# Mutating a minibinder against fumarate hydratase

Target, fumarate hydratase: MALLRGNLLRAAPRSALRPLSTRTETDSFGPLEVPSESYYGAQTARSLMNFPIGDESARMPLPIVWAFGVLKKCAAVYNKAQGKLAPEVADAIAAAAGEVASGDLDGHFPLVIYQTGSGTQTNMNVNEVVANRAIELLGGVVGSKDPVHPNDHCNMGQSSNDSFPTAMHIAAASELSGRLLPALAHLRSALEAKAVEFDHVIKIGRTHCMDLCGNQIFNPTSM

Starting binder: MSKDDERELFAPVLLTMFARSRERERREDDDDDDDGDDDDDEEKREERLEERFEFYLFLYEELVK

In silico complex, binder last:
């Protein structure tokens, strides 16, 4: 009995790490091994090495990921309409960004909100995921930056100083409309119902006070 | 989520983001030690602002689809 449990004491989630195949991606600091199953690339992988600590609550909120998906899709469609992107590249970027916006690729955004330069790093994370997925949709080699480059194509005409605040405000507006405003309307309705209930209780107490005291208390029934 | 609610929330947000982007670019231009009277520079700045406004309008239209 004890021998059967000994192997399990040291094997905690090693099966979740298999297979550990990697691909080589290159950035301005040189080559780096990246998990083959991930769509993020070298810049995101380096950021993870610098910030390996953090729980799920510290990760980039999914509404912001959604907002970046919408933003990158719109940028690809706009750049196609302006003639700045080849149609097949723009369509692949738009499709990949649409998958980001749908939540299908949420697992490829491992960065936390507390990383230095988190707006720039998050924008690059999105660019890498969109580019690599677009490459795959076009039948290319993931990580090759060909025919889709994360900076030259996915980030074309954009600055992280504008993109990140825009994504944050889009996400906030969506959460206001979908969560906060309905919750406030529900709370207001509950408070209004309690105000009616308390008004009934006050009226009952005034009647009993009149009976007990022999005096009539005016009922404030008019505005 | 209602499309009318989305339009009412996203339009002011995107106009605000356009105004912030325009103000950031103005501050960066003011930091340059430049004569600042070149008509060519003013025309290029106006073209960049128009392209940026067109993009935010396009983004708004995609968000409310």
């Amino acid at each position: 009995m004890a021998l059967l449990r000994g192997n399990l004491l040291r094997a905690a989630p090693r099966s979740a790490l298999r297979p550990l195949s990697t691909r080589t991606e290159t950035d301005s600091f040189g080559p780096l091994e990246v998990p083959s199953e991930s769509y993020y690339g070298a810049q995101t992988a380096r950021s993870l090495m610098n910030f390996p600590i953090g729980d799920e609550s510290a990760r980039m909120p999914l509404p912001i990921v959604w907002a970046f998906g919408v933003l990158k899709k719109c940028a690809a469609v706009y750049n196609k309409a302006q003639g700045k992107l080849a149609p097949e590249v723009a369509d692949a970027i738009a499709a990949a960004a649409g998958e980001v916006a749908s939540g299908d690729l949420d697992g490829h955004f491992p960065l936390v909100i507390y990383q230095t330069g988190s707006g720039t790093q998050t924008n690059m994370n999105v660019n890498e995921v969109v580019a690599n997925r677009a490459i795959e949709l076009l039948g290319g080699v993931v990580g090759s930056k060909d025919p889709v480059h994360p900076n030259d194509h996915c980030n074309m005409g954009q600055s992280s100083n504008d993109s990140f605040p825009t994504a944050m405000h889009i996400a906030a507006a969506s959460e206001l409309s979908g969560r906060l405003l309905p919750a406030l309307a529900h709370l207001r309705s509950a408070l209004e119902a309690k105000a009616v209930e308390f008004d009934h209780v006050i009226k009952i107490g005034r009647t009993h006070c009149m009976d007990l005291c022999g005096n009539q208390i005016f009922n404030p029934t008019s505005m | 989520m209602s499309k009318d609610d989305e339009r009412e929330l996203f339009a002011p947000v995107l106009l605000t983001m356009f105004a912030r982007s325009r103000e950031r670019e103005r501050r960066e231009d003011d930091d340059d030690d430049d004569d600042g009277d070149d008509d060519d520079d003013e025309e290029k700045r106006e073209e960049r602002l128009e392209e940026r406004f067109e993009f935010y309008l396009f983004l708004y239209e995609e968000l409310v689809k």

The structures and binding outcomes here are all computed predictions, with no affinity measurements behind them.

## 1. Positions 55, 58 and 62

The first variant changed the binder's F to V at position 55, F to S at 58 and E to W at 62. All three original residues touched target C74, with F55 also against A75 and Y78, and F58 against V77.

Predicted binding went down, so the starting design remained the current lead. No reliable docked arrangement emerged. Losing two aromatic rings may have hollowed out the interface, though the bulky tryptophan could also have interfered.

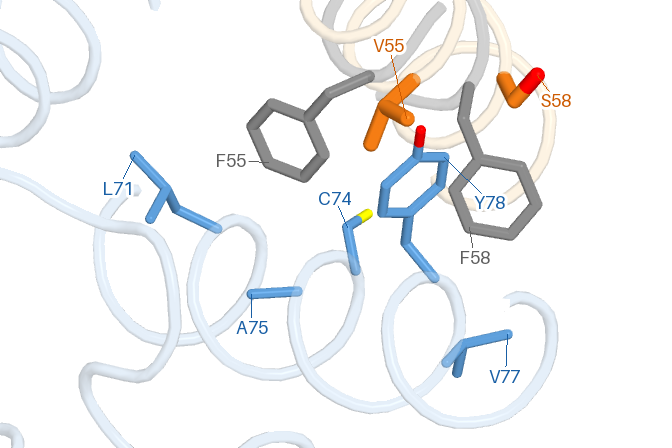
F55V and F58S overlaid on the earlier pose near target C74, V77 and Y78, with old side chains gray, new ones orange and target residues blue. In every panel, a dashed line is a polar contact in that particular model; the text follows the consensus of the predictions, so the two can differ.

## 2. Positions 13, 17 and 62

Next came V to N at position 13, M to E at 17 and E to S at 62. V13 had rested on target H169, M17 on P165, T166 and H169, and E62 on C74.

Engagement with the target likely faded, and the binder's placement became uncertain. Swapping two hydrophobic side chains for polar ones may have been costly, but the three mutations could not be separated.

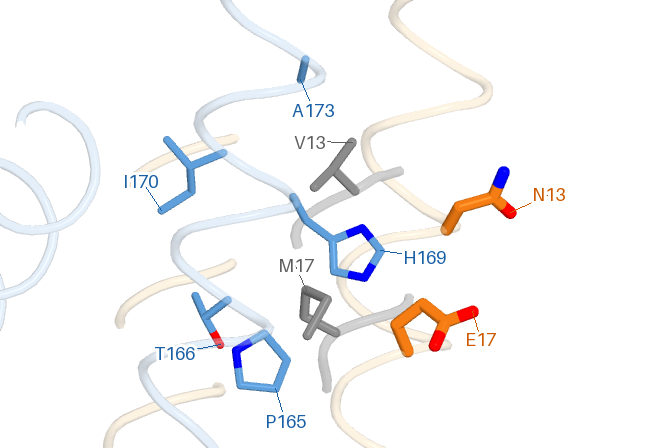
M17E and V13N beside target P165, T166 and H169.

## 3. Positions 9, 24 and 63

This variant combined L to Y at position 9, R to S at 24 and L to D at 63. On the target, L9 had touched S177, R24 had met N161 and formed a salt bridge with D162, and L63 had sat against W66, V70 and I170.

Predicted affinity declined, with no dependable pose. Plausible causes included removing the salt bridge and putting a carboxylate against a greasy patch.

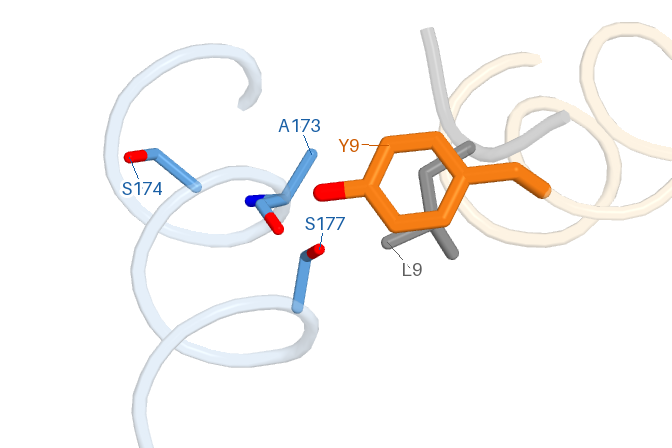
L9Y overlaid on the earlier pose near target A173, S174 and S177.

## 4. Positions 9 and 63

The mutations were L to W at position 9, beside target S177, and L to A at 63, on the target's W66, V70 and I170 patch.

The pair presumably made the binder inferior to the current lead, and its position was unresolved. Alanine may have left a gap, or tryptophan may have needed too much room.

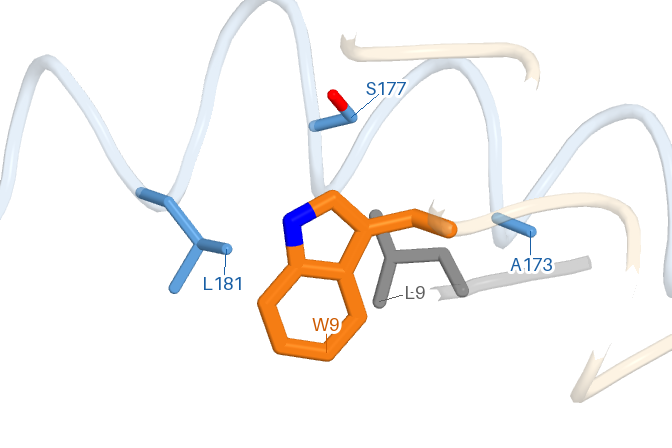
L9W overlaid on the earlier pose near target A173, S177 and L181.

## 5. Positions 9 and 59

Here L went to V at both positions 9 and 59. L9 had contacted target S177, and L59 had contacted C74 and I170.

Predicted binding moved upward, and this variant became the current lead. V9 touched target A173 as well as S177, V59 kept C74 while trading I170 for L71, and binder V13 picked up I170. The shorter side chains perhaps let the helices settle more snugly.

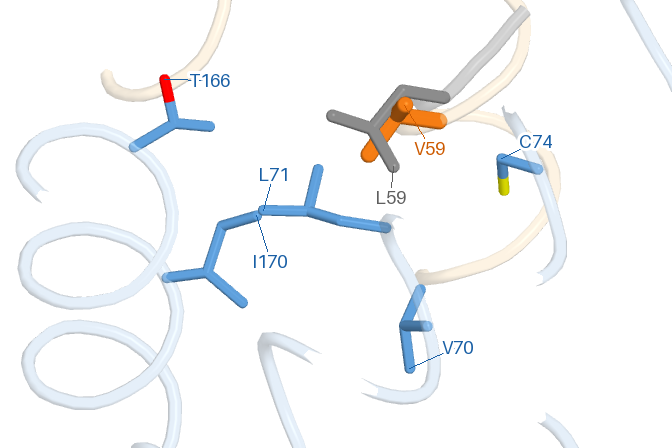
L59V among target L71, C74 and I170.

## 6. Position 17

The lone mutation was M to Q at position 17, where methionine had lain across target P165, T166 and H169.

Engagement likely remained steady, and the lead kept M17. Glutamine lost P165 but touched and hydrogen-bonded to both T166 and H169. Elsewhere, binder L14 reached target I170, R20 hydrogen-bonded to H169, and E62 reached V70. The added interactions may only have offset the lost packing and the cost of stripping water from an amide.

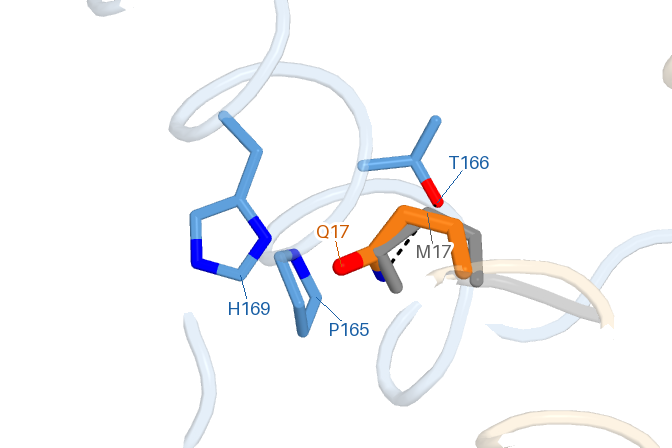
M17Q beside target P165, T166 and H169.

## 7. Position 20

This variant changed R to F at position 20. In the current lead, the arginine had leaned on target P165.

Predicted affinity improved, and F20 was carried forward. The phenylalanine made no persistent target contact, although binder E62 gained one with V70. The contacts did not really explain the gain.

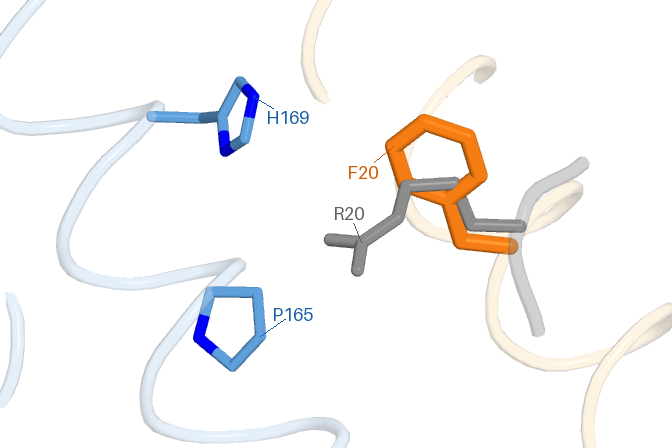
R20F near target P165 and H169.

## 8. Positions 51, 58 and 62

The mutations were E to V at position 51, F to M at 58 and E to M at 62. E51 had touched target Y78, shared a backbone hydrogen bond with it and paired with K84. F58 had covered V77 and Y78, while E62 had lain along V70, K73 and C74, forming a salt bridge with K73.

The set presumably left the binder weaker than the current lead. V51 still touched Y78, M58 added C74, M62 kept the same neighbors, and binder R52 gained a salt bridge with target D162. However, the hydrogen bond and both lysine pairings vanished, suggesting that packing alone did not replace them. Losing the ring at 58 may also have mattered.

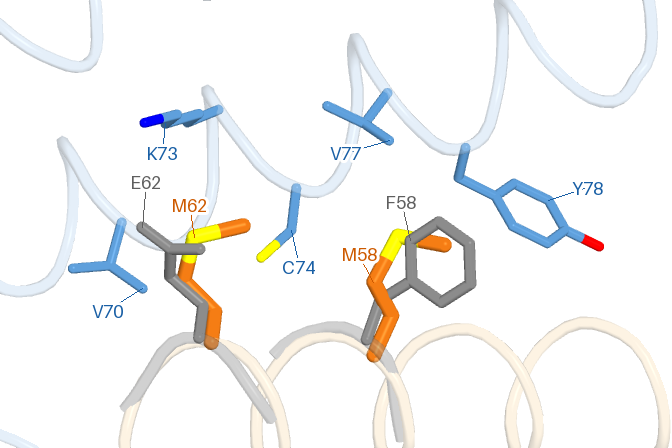
E62M and F58M against target V70, K73, C74, V77 and Y78.

## 9. Positions 10, 17 and 24

This variant had F to L at position 10, M to K at 17 and R to N at 24. F10 had covered target I170, A173 and S174, M17 had spanned P165, T166 and H169, and R24 had touched N161.

Predicted binding dropped sharply, and no trustworthy complex formed. Shrinking F10 while introducing a charge at 17 may have undermined the first helix's grip, though neither was tested alone.

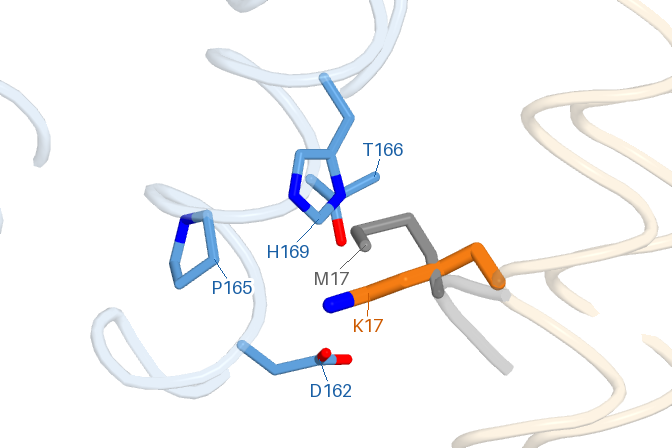
M17K near target D162, P165, T166 and H169.

## 10. Position 62

The only mutation was E to R at position 62. The glutamate had packed along target V70, K73 and C74 and paired with K73's positive charge.

Engagement likely faded drastically, leaving no convincing binding mode. Arginine presumably turned attraction to K73 into repulsion, which fit the poorer showing of the earlier variants lacking this glutamate.

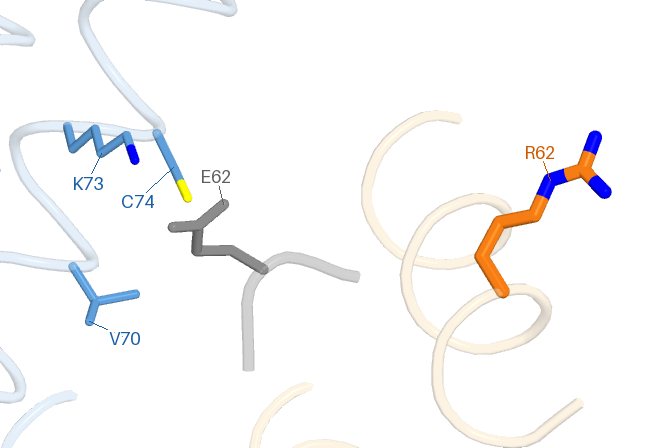
E62R overlaid on the earlier pose near target V70, K73 and C74.

## 11. Positions 17 and 63

Here M went to V at position 17 and L to N at 63. M17 had contacted target P165, T166 and H169, and L63 had contacted W66, V70 and I170.

Predicted affinity declined steeply, and the docking was unreliable. Valine may have lacked the reach of methionine or glutamine, and asparagine was probably a poor match for the hydrophobic patch.

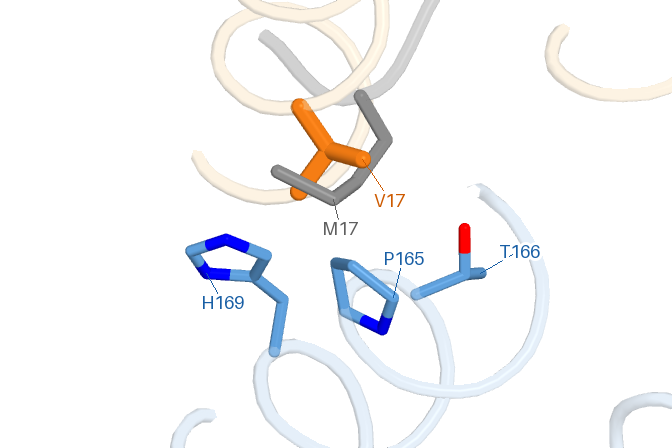
M17V beside target P165, T166 and H169.

## 12. Positions 24 and 62

This variant paired R to I at position 24 with E to P at 62. R24 had touched target N161, and E62 had met V70, K73 and C74.

These mutations presumably made the binder far inferior to the current lead, and no clear pose was found. Proline could not pair with K73 and may have distorted the helix, while isoleucine's share of the loss was unknown.

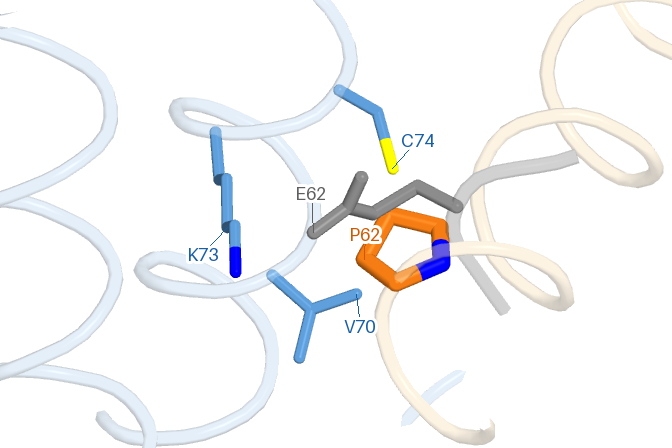
E62P near target V70, K73 and C74.

## 13. Positions 6, 31 and 58

The mutations were E to K at position 6, D to E at 31 and F to Y at 58. Neither E6 nor D31 had touched the target consistently, whereas F58 had sat on V77 and Y78.

Predicted binding rose sharply, and all three mutations entered the current lead. Y58 kept the same partners, and K6 and E31 still had no lasting contacts. Binder L14 gained target I170, while F10 lost A173. These small shifts did not explain so large a gain, and no single mutation could be credited.

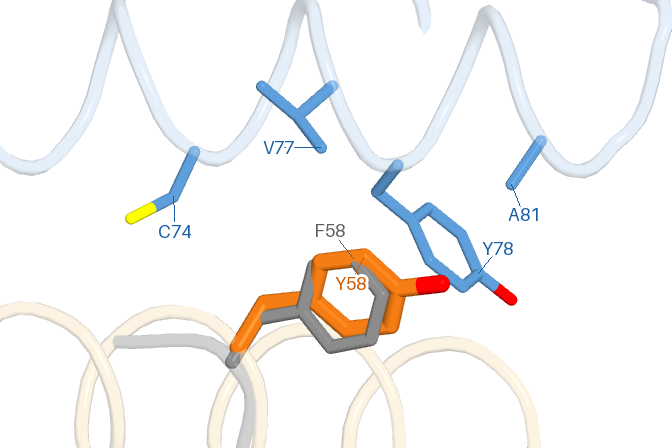
F58Y near target C74, V77, Y78 and A81.

## 14. Position 9

This variant changed V back to L at position 9, where valine had touched target A173 and S177.

Engagement likely stayed level, and V9 was retained. Leucine reached the same two residues, so the site apparently accepted either. That hinted that V59 had mattered more in variant 5, although the background had since changed.

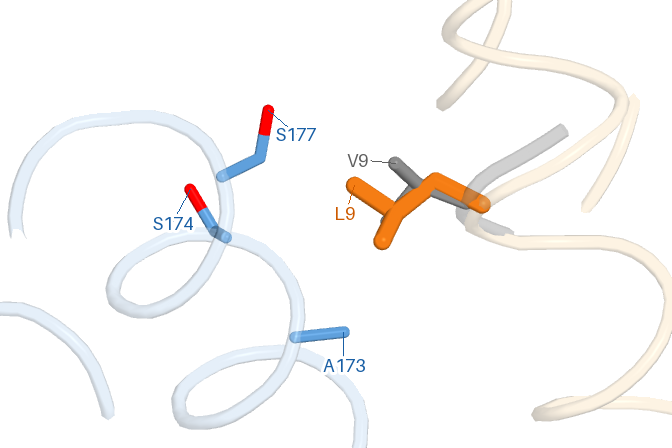
V9L beside target A173, S174 and S177.

## 15. Position 51

The mutation was E to Y at position 51, where glutamate had formed a salt bridge with target K84.

Predicted affinity held steady, and the lead kept E51. Tyrosine gave up the salt bridge but contacted target Y78 and G157 and hydrogen-bonded to N79, apparently an even trade.

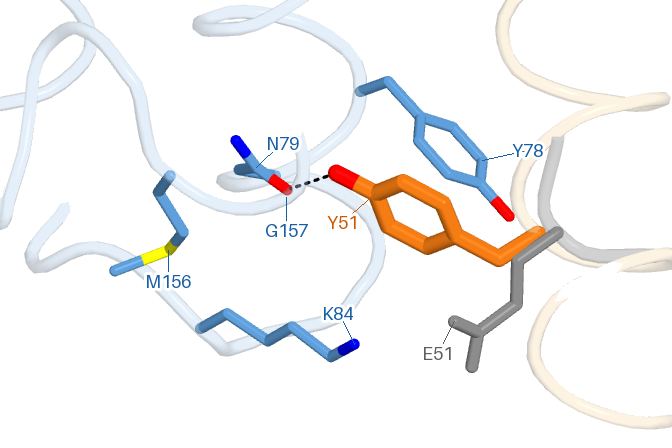
E51Y among target Y78, N79, K84 and G157.

## What the predictions favored

Variant 13 was the best overall, with a confidently modelled interface and far better predicted binding than the start. It carried K6, V9, F20, E31, Y58 and V59.

Final binder: MSKDDKREVFAPVLLTMFAFSRERERREDDEDDDDGDDDDDEEKREERLEERFEFYLYVYEELVK

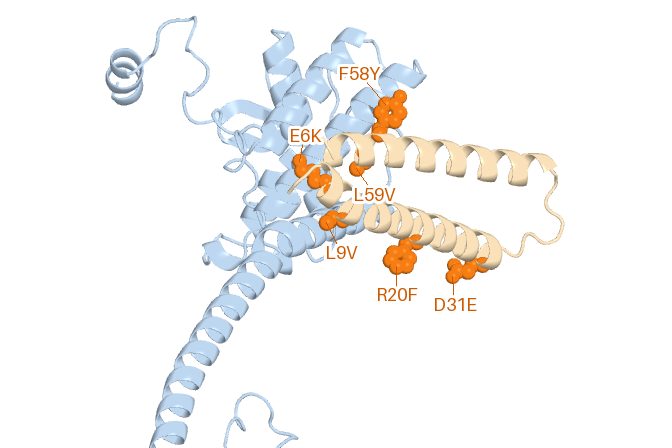
The final complex, with the target pale blue, the binder pale orange and side chains that differ from the start as orange spheres.

The predictions favored a hydrophobic center. On the binder's first helix, F10, V13 and L14 gathered around target I170. Position 9 accepted valine or leucine, and position 17 suited a long, uncharged methionine or glutamine. On the second helix, aromatic rings at 55 and 58 lay against target Y78, V59 met L71 and C74, and L63 covered W66, V70 and I170.

Around that center, the favored design had complementary charges: binder E62 with target K73, and R24 and R52 with D162. Position 51 was more forgiving, taking glutamate or tyrosine. Binder S21, E54 and Y56 added hydrogen bonds to target D162, Y78 and T166, respectively, but were never varied.

The clearest thing to avoid was a positive charge at 62. On the weaker evidence of combined mutations, the predictions also disfavored large aromatics at 9, charged or short residues at 17, losing R24 or the rings at 10, 55 and 58, and small or polar residues at 63.